# Mutating a minibinder against an alpha/beta hydrolase

Target, an alpha/beta hydrolase: MVGHSLGNISIIYYMLQNGKNKKMPQLQKEVNIAGHFAGLTFDGLPSIIKQPAGMKLDKNGKPNKMNATYKQMTQARTAYPKNQVQVLNIIGDIGNNSDGRVENVSSLSLKYLVADCAKSYQVVKIKGKNAQHSKLHNNSQVDKVLIKFLWNK

Starting minibinder: MRPYPFALRLRTEDEEIEIDVYASSEEELREIARDYVRVLAGPEAARRAFARLDGVRRIVLPL

Computed backbone of the complex, before any changes:
Amino acid sequence: MVGHSLGNISIIYYMLQNGKNKKMPQLQKEVNIAGHFAGLTFDGLPSIIKQPAGMKLDKNGKPNKMNATYKQMTQARTAYPKNQVQVLNIIGDIGNNSDGRVENVSSLSLKYLVADCAKSYQVVKIKGKNAQHSKLHNNSQVDKVLIKFLWNK
Amino acid sequence: MRPYPFALRLRTEDEEIEIDVYASSEEELREIARDYVRVLAGPEAARRAFARLDGVRRIVLPL
Repeated sequence: MVGHSLGNISIIYYMLQNGKNKKMPQLQKEVNIAGHFAGLTFDGLPSIIKQPAGMKLDKNGKPNKMNATYKQMTQARTAYPKNQVQVLNIIGDIGNNSDGRVENVSSLSLKYLVADCAKSYQVVKIKGKNAQHSKLHNNSQVDKVLIKFLWNK
Repeated sequence: MRPYPFALRLRTEDEEIEIDVYASSEEELREIARDYVRVLAGPEAARRAFARLDGVRRIVLPL
């Protein structure tokens, strides 16, 4: 399962509903690209998707402040099947700890949601001008990482 | 999960790539990290980088 932007949250909710349901296909690999798990910082956003002001992560990726959507997604900490899912979290940094649309701390908050249950958790950060949000899909290094991750056992 | 985080830093002419890996064993960690170097920098770079990786948790490679 591969998610970009809003699609990343859909993967989490799928796992909340289906992660331990043996009658559903068993997720083995998850790729999250530029996920805004803890929210976005744009003006005028509803509070359920707005990144809380002053939000910081501890060493486990846990936000010190959570919007309502993130609070609901914390159920993923017990919903993922133990030691089954390999997780790849791809983020970009154009020089300001963001990809120009998503703050790195919002994407990095995925660790608290999934890493304790995951078989492995990998973060790939692209830094530089080619790390901008919409450019991540067309980045040749991201392509190599995706092929390696998806085709390795 | 796991006790053995690994950090890998790769630089190209246009961008820098940082990779953090959390895996269930040191052997799995090395395998994942070696594969990243092989794919992003080539198999010879991977052989050179991991010939001396025993006990090391961070690698910086020029490209």

All structures and outcomes here were predicted by computer; none was measured in a laboratory.

## Tyrosine in place of Ile19, histidine in place of Tyr22

The Tyr19/His22 candidate was predicted to be far less able to bind than the starting design, which served as the baseline. Binder Ile19 had rested against target Val124, and binder Tyr22 against target Tyr121 and Lys111, hydrogen-bonding to the latter. Tyrosine may have crowded the first site, or histidine underfilled the second, but the candidate could not be placed reliably.

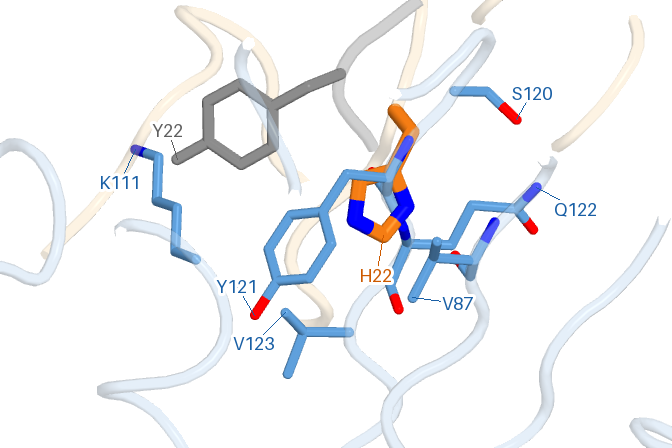
Histidine (orange) in place of binder Tyr22 (gray), overlaid on the baseline pose near target Lys111 and Tyr121 (blue). In every panel, a dashed line is a polar contact in that particular model; the discussion ignores those that don't recur across predictions.

## Threonine in place of Ile19, glycine in place of Ala23

With Thr19 and Gly23, predicted affinity fell far below the baseline, and no convincing binding position emerged. Threonine would bring a polar hydroxyl toward hydrophobic target Val124. Binder Ala23 had only grazed target Lys119 and Ser120, so any harm from glycine probably came from loosening the strand.

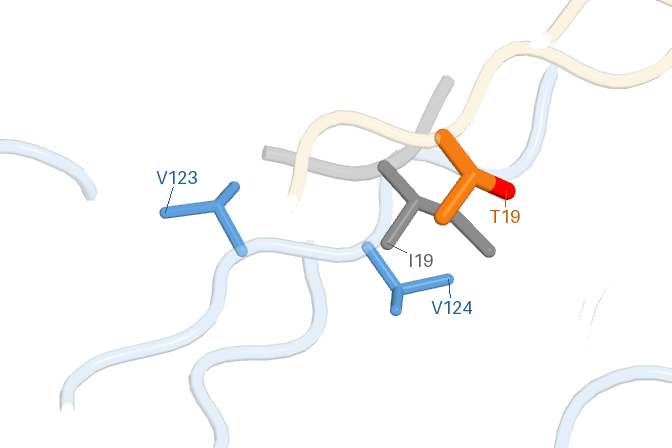
Threonine in place of binder Ile19, near target Val123 and Val124.

## Tyrosine in place of Ile17, asparagine in place of Tyr22

For modelled binding, Tyr17 with Asn22 was a step backward, leaving the docking uncertain. Binder Ile17 had fitted against target Ile126 and Gln141, where tyrosine might be too bulky. Asparagine lacked the ring that had lain against target Lys111 and Tyr121.

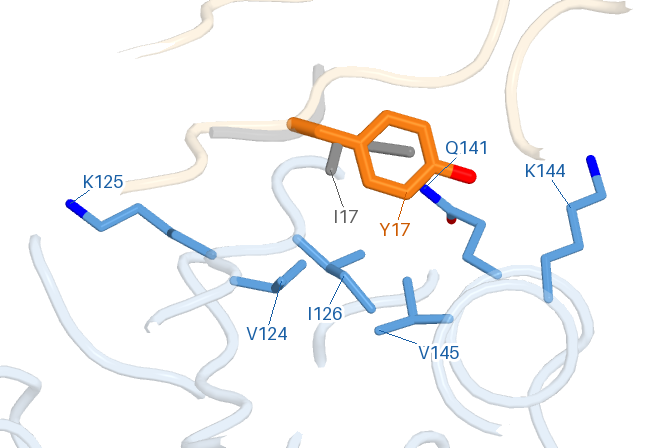
Tyrosine in place of binder Ile17, near target Ile126 and Gln141.

## Glycine in place of Ile19, threonine in place of Ile32

Gly19 and Thr32 were expected to leave the binder much less able to bind, and its position became unclear. The isoleucines had met target Val124 from the binder's strand and target Gln122 from its helix. Both mutations removed nonpolar bulk, plausibly weakening the interface or the fold.

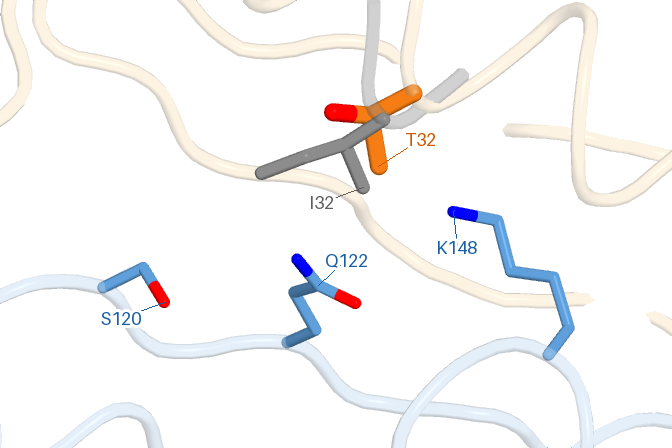
Threonine in place of binder Ile32, near target Gln122.

## Aspartate in place of Glu16, glutamate in place of Ile17

Computed affinity dropped sharply with Asp16 and Glu17, and no dependable complex emerged. Binder Glu16 had paired its backbone with target Lys127, and aspartate generally suits strands less well. Glutamate at position 17 may also have been costly, bringing charge toward hydrophobic target Ile126.

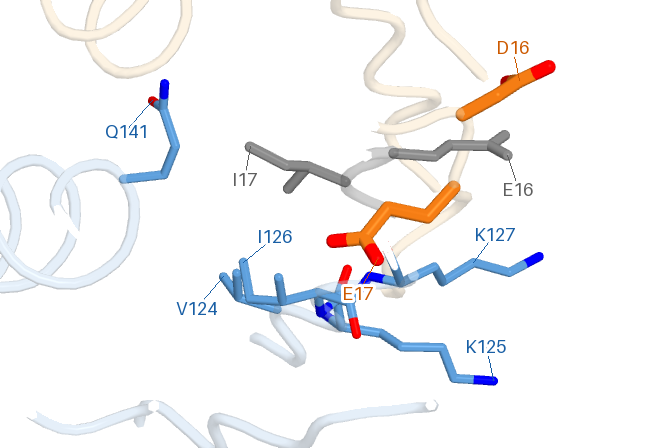
Aspartate and glutamate in place of binder Glu16 and Ile17, overlaid on the baseline pose near target Ile126 and Lys127.

## Histidine in place of Tyr22, glutamine in place of Tyr36

In predicted binding, His22 with Gln36 was a setback. Binder Tyr36 had hydrogen-bonded to target Gln122 while lying across target Val124, Val145 and Lys148. Glutamine probably could not cover that patch, although the uncertain placement and accompanying histidine left the cause unresolved.

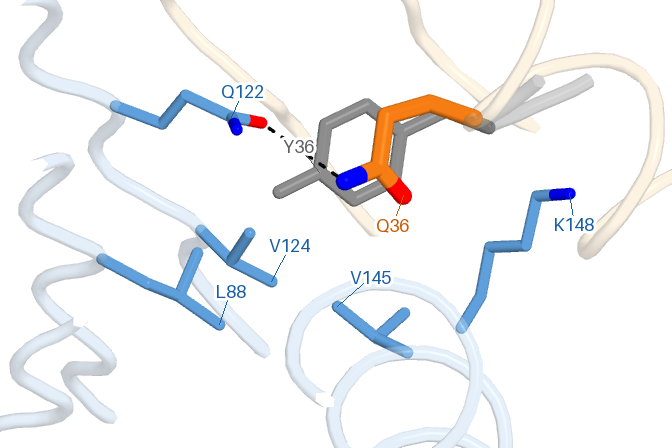
Glutamine in place of binder Tyr36, near target Gln122, Val124 and Val145.

## Valine in place of Ile19, leucine in place of Ile32

The Val19/Leu32 candidate was predicted to be far better able to bind and became the baseline. Valine still met target Val124, and leucine target Gln122. Elsewhere, binder Ser24 gained a hydrogen bond to the backbone of target Lys119, while binder Leu40 left target Lys144. Reshaping these side chains while keeping them hydrophobic may have seated the binder better, though neither mutation could be credited alone.

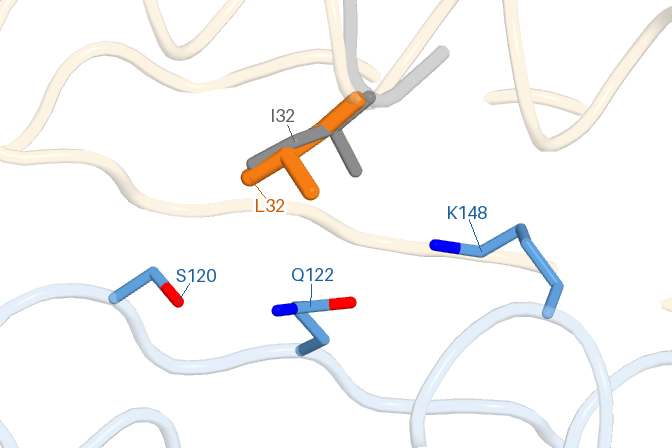
Leucine in place of binder Ile32, near target Gln122.

## Phenylalanine in place of Tyr22, threonine in place of Ser25

With Phe22 and Thr25, modelled affinity decreased greatly from the new baseline. Phenylalanine kept tyrosine's contacts with target Lys111 and Tyr121, and position 25 had no lasting partner before or after. However, binder Ser24 lost its hydrogen bonding to target Lys119, and binder Met1 left target Ala115, suggesting an indirect effect on the loops.

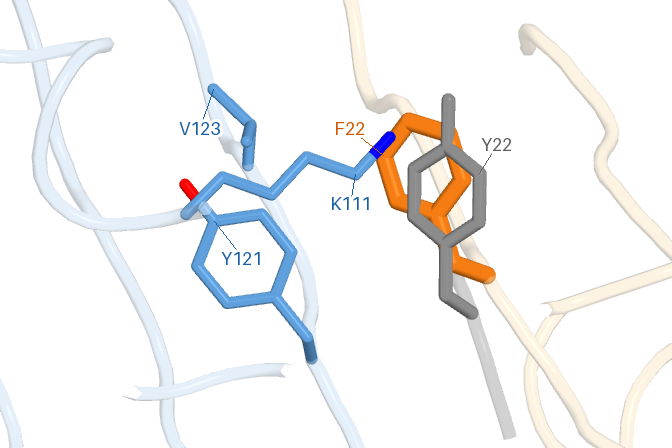
Phenylalanine in place of binder Tyr22, near target Lys111 and Tyr121.

## Lysine in place of Arg2, arginine in place of Glu31

In computed binding, Lys2 with Arg31 was a step down. Neither original residue had consistently touched the target. Lysine did not either, and the new arginine only brushed target Asn152 and Lys153. Binder Glu28 parted from target Lys119, but the contacts offered no clear explanation.

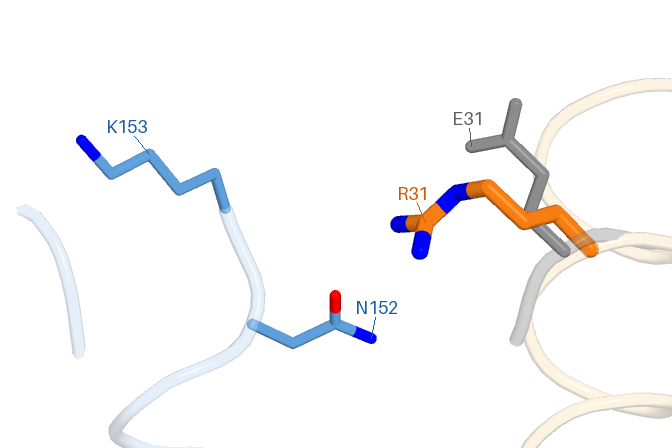
Arginine in place of binder Glu31, near target Asn152 and Lys153.

## Lysine in place of Arg2, asparagine in place of Ser24

Lys2 and Asn24 were expected to make the binder much better able to bind, and both joined the baseline. Unlike the unengaged arginine, lysine hydrogen-bonded to the target backbone at Ala115 and Ala118 and lay against target Ala118 and Ser120. Its ammonium group is a natural partner for backbone carbonyls.

Asparagine exchanged serine's bonding to target Lys119 for a hydrogen bond to target Asn83. Binder Met1 left target Ala115 and bonded through its backbone to target Asp116. Since Lys2 had found no partner alongside Arg31, its engagement apparently depended on the surrounding sequence.

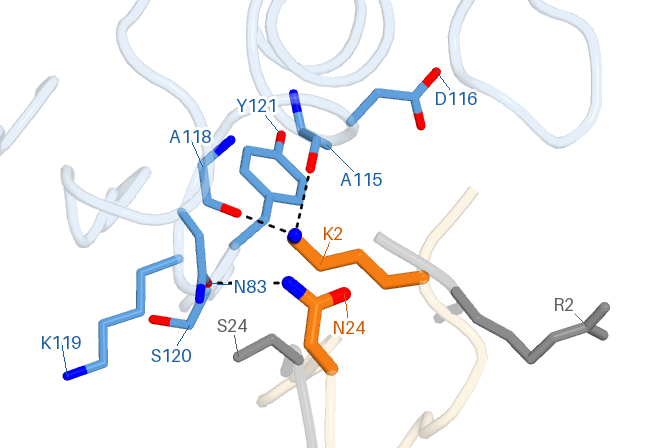
Lysine and asparagine in place of binder Arg2 and Ser24, near target Asn83, Ala115 and Ala118.

## Arginine in place of Lys2, valine in place of Ile17

With Arg2 and Val17, predicted affinity fell steeply from the updated baseline. Arginine kept none of lysine's contacts, and binder Met1 lost its bond to target Asp116. Valine still reached target Ile126 and Gln141, making position 2 the likelier cause; arginine's broad tip may have fitted poorly.

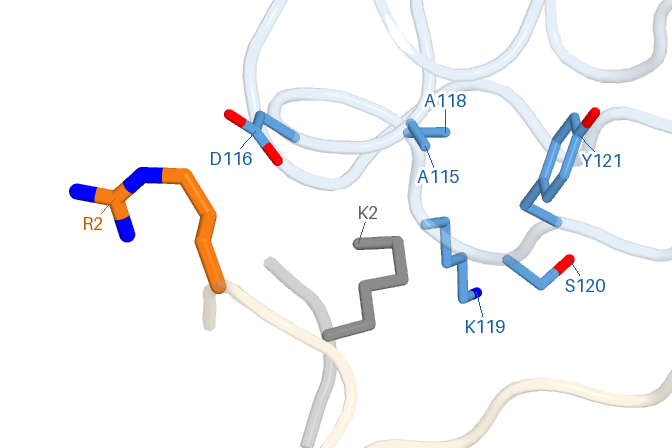
Arginine in place of binder Lys2, near target Ala115 and Ala118.

## Aspartate in place of Lys2, alanine in place of Arg38

For modelled binding, Asp2 with Ala38 was a large step backward. Aspartate's side chain, unable to donate lysine's hydrogen bonds, merely skimmed target Asn60. Binder Pro3 and Tyr4 moved onto target Ala115, but binder Met1 and Glu15 lost their bonds to target Asp116 and Asn139. Alanine removed only glancing contacts with target Lys148 and Lys153.

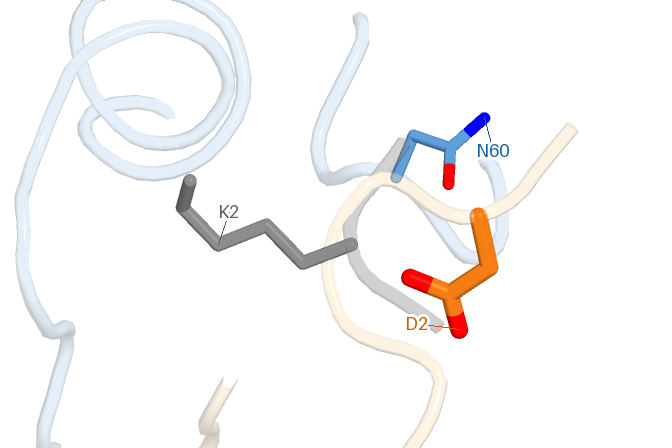
Aspartate in place of binder Lys2, near target Asn60, with the baseline overlaid on the new pose.

## Aspartate in place of both Glu18 and Asn24

The Asp18/Asp24 candidate was predicted to bind far less well. Asp18 kept the backbone pairing with target Lys125 and the salt bridge to target Lys127. Probably because it was shorter, it lost the bridge to Lys125 and the packing against both lysines. Asp24 gave up the hydrogen bond to target Asn83, and binder Lys2 and Glu28 also lost packing.

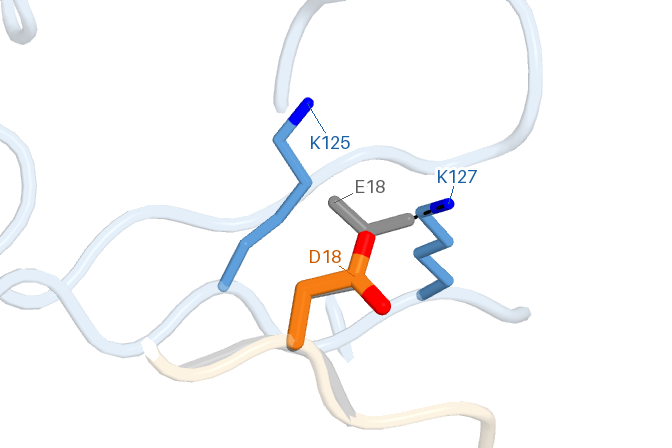
Aspartate in place of binder Glu18, near target Lys125 and Lys127.

## Histidine in place of Met1, methionine in place of Glu16

Computed affinity was much lower with His1 and Met16. Histidine touched target Asp116 without the earlier hydrogen bond, while Met16 retained only the backbone pairing with target Lys127. Binder Tyr4 took over from Lys2 in bonding to target Ala115 and Ala118, an exchange that apparently did not compensate.

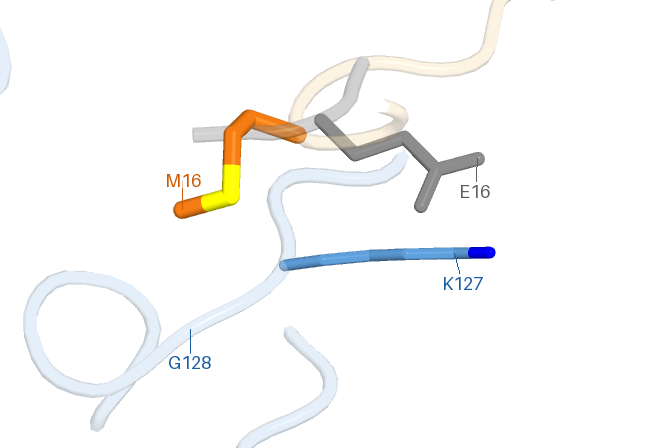
Methionine in place of binder Glu16, near target Lys127 and Gly128.

## Leucine in place of Lys2, tyrosine in place of Asn24

In predicted binding, Leu2 with Tyr24 was a major setback. Leucine leaned on target Ala115 and tyrosine on target Asn83 and Lys119, but both positions lost their hydrogen bonds. Packing alone seemed a poor substitute at these polar sites. Binder Arg9 also approached target Lys127, possibly adding repulsion.

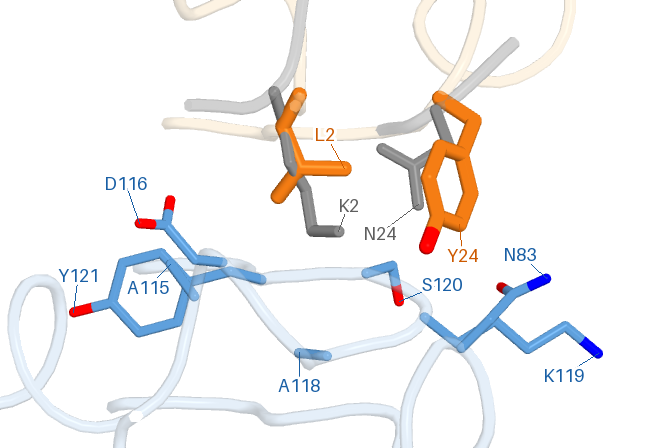
Leucine and tyrosine in place of binder Lys2 and Asn24, near target Asn83, Ala115 and Lys119.

## Histidine in place of Glu15, asparagine in place of Asp35

His15 and Asn35 were expected to leave the binder far less able to bind. Glu15 had touched target Ile126 and hydrogen-bonded to target Asn139; histidine met target Gln141 instead. Asn35 stayed against target Lys148, though losing the negative charge may have weakened the attraction.

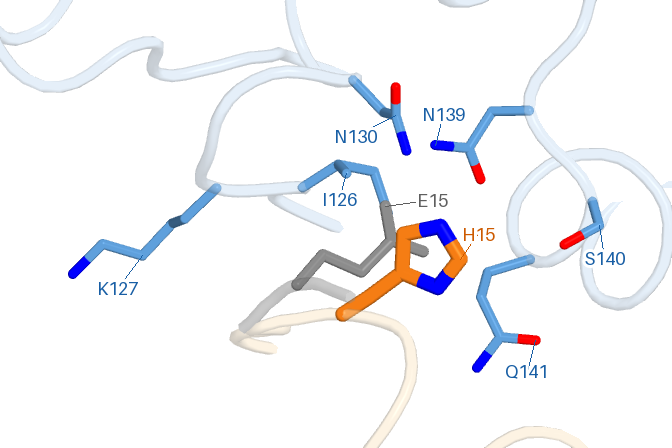
Histidine in place of binder Glu15, near target Ile126, Asn139 and Gln141.

## Isoleucine in place of Glu18, phenylalanine in place of Tyr22

With Ile18 and Phe22, modelled affinity decreased sharply. Isoleucine still paired with and touched target Lys125, but lost the salt bridges to it and target Lys127, a plausible cost. Binder Glu16 and Glu28 also lost packing. Phenylalanine again preserved tyrosine's contacts, yet both candidates carrying it fared poorly, so the hydroxyl may have mattered.

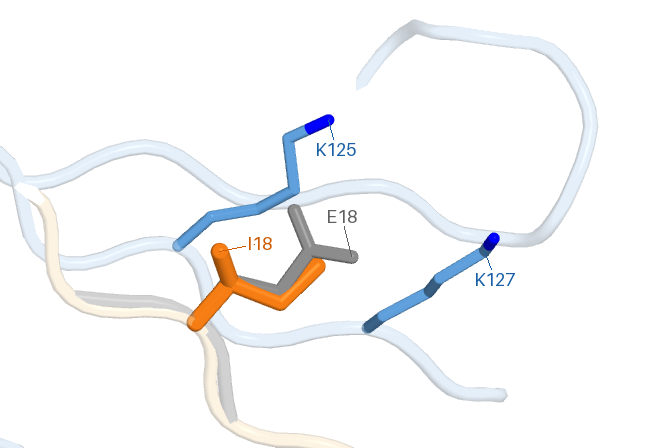
Isoleucine in place of binder Glu18, near target Lys125 and Lys127.

## Glutamate in place of Lys2, lysine in place of Glu16

For computed binding, Glu2 with Lys16 was a large loss. Glutamate abandoned lysine's site for a salt bridge with target Lys59. Lys16 kept its backbone pairing with target Lys127 but no longer lay against it, perhaps through charge repulsion. Binder Tyr4 gained packing, while binder Met1 and Glu15 lost their hydrogen bonds.

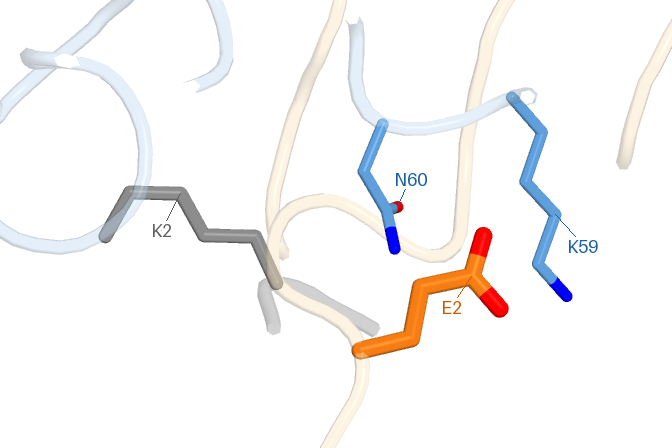
Glutamate in place of binder Lys2, near target Lys59 and Asn60, with the baseline overlaid on the new pose.

## The final design

The best design carried lysine in place of Arg2, valine in place of Ile19, asparagine in place of Ser24 and leucine in place of Ile32. It was predicted to bind far better than the start, with a confidently modelled interface.

Final sequence: MKPYPFALRLRTEDEEIEVDVYANSEEELRELARDYVRVLAGPEAARRAFARLDGVRRIVLPL

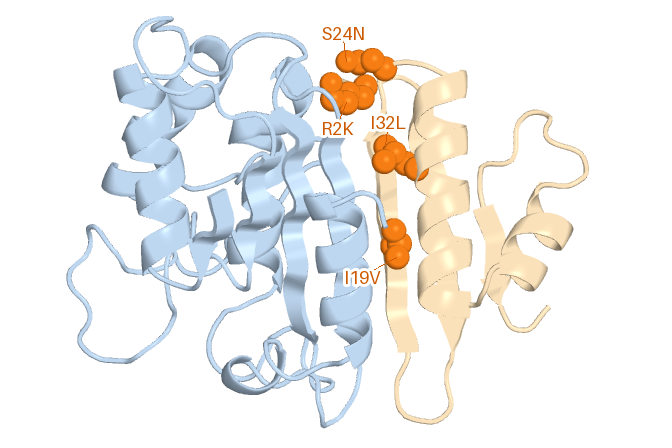
The final complex, with the target pale blue, the binder pale orange and the mutated side chains as orange spheres.

## What this target wants from a binder

The predictions favored a binder strand pairing backbone to backbone, through positions 16, 18, 20 and 22, with target Lys127, Lys125, Val123 and Tyr121. Along it, they preferred compact hydrophobic residues at 17 and 19, tyrosine at 22, and glutamates at 16 and 18 facing the target's lysines. In the binder's helix, Leu32 met target Gln122, and aromatic Tyr36 covered target Val124 and Val145.

In the loops, the predictions favored hydrogen bonding: binder Lys2 to the target backbone at Ala115 and Ala118, binder Glu15 to target Asn139, and binder Asn24 to target Asn83.

They disfavored candidates with aromatic or polar residues at 17 or 19, glycine at 19, a shortened or uncharged side chain at 18, or replacements for Tyr22, Tyr36 or an engaged Lys2. Because every candidate carried paired mutations, these preferences for individual positions remained inferences.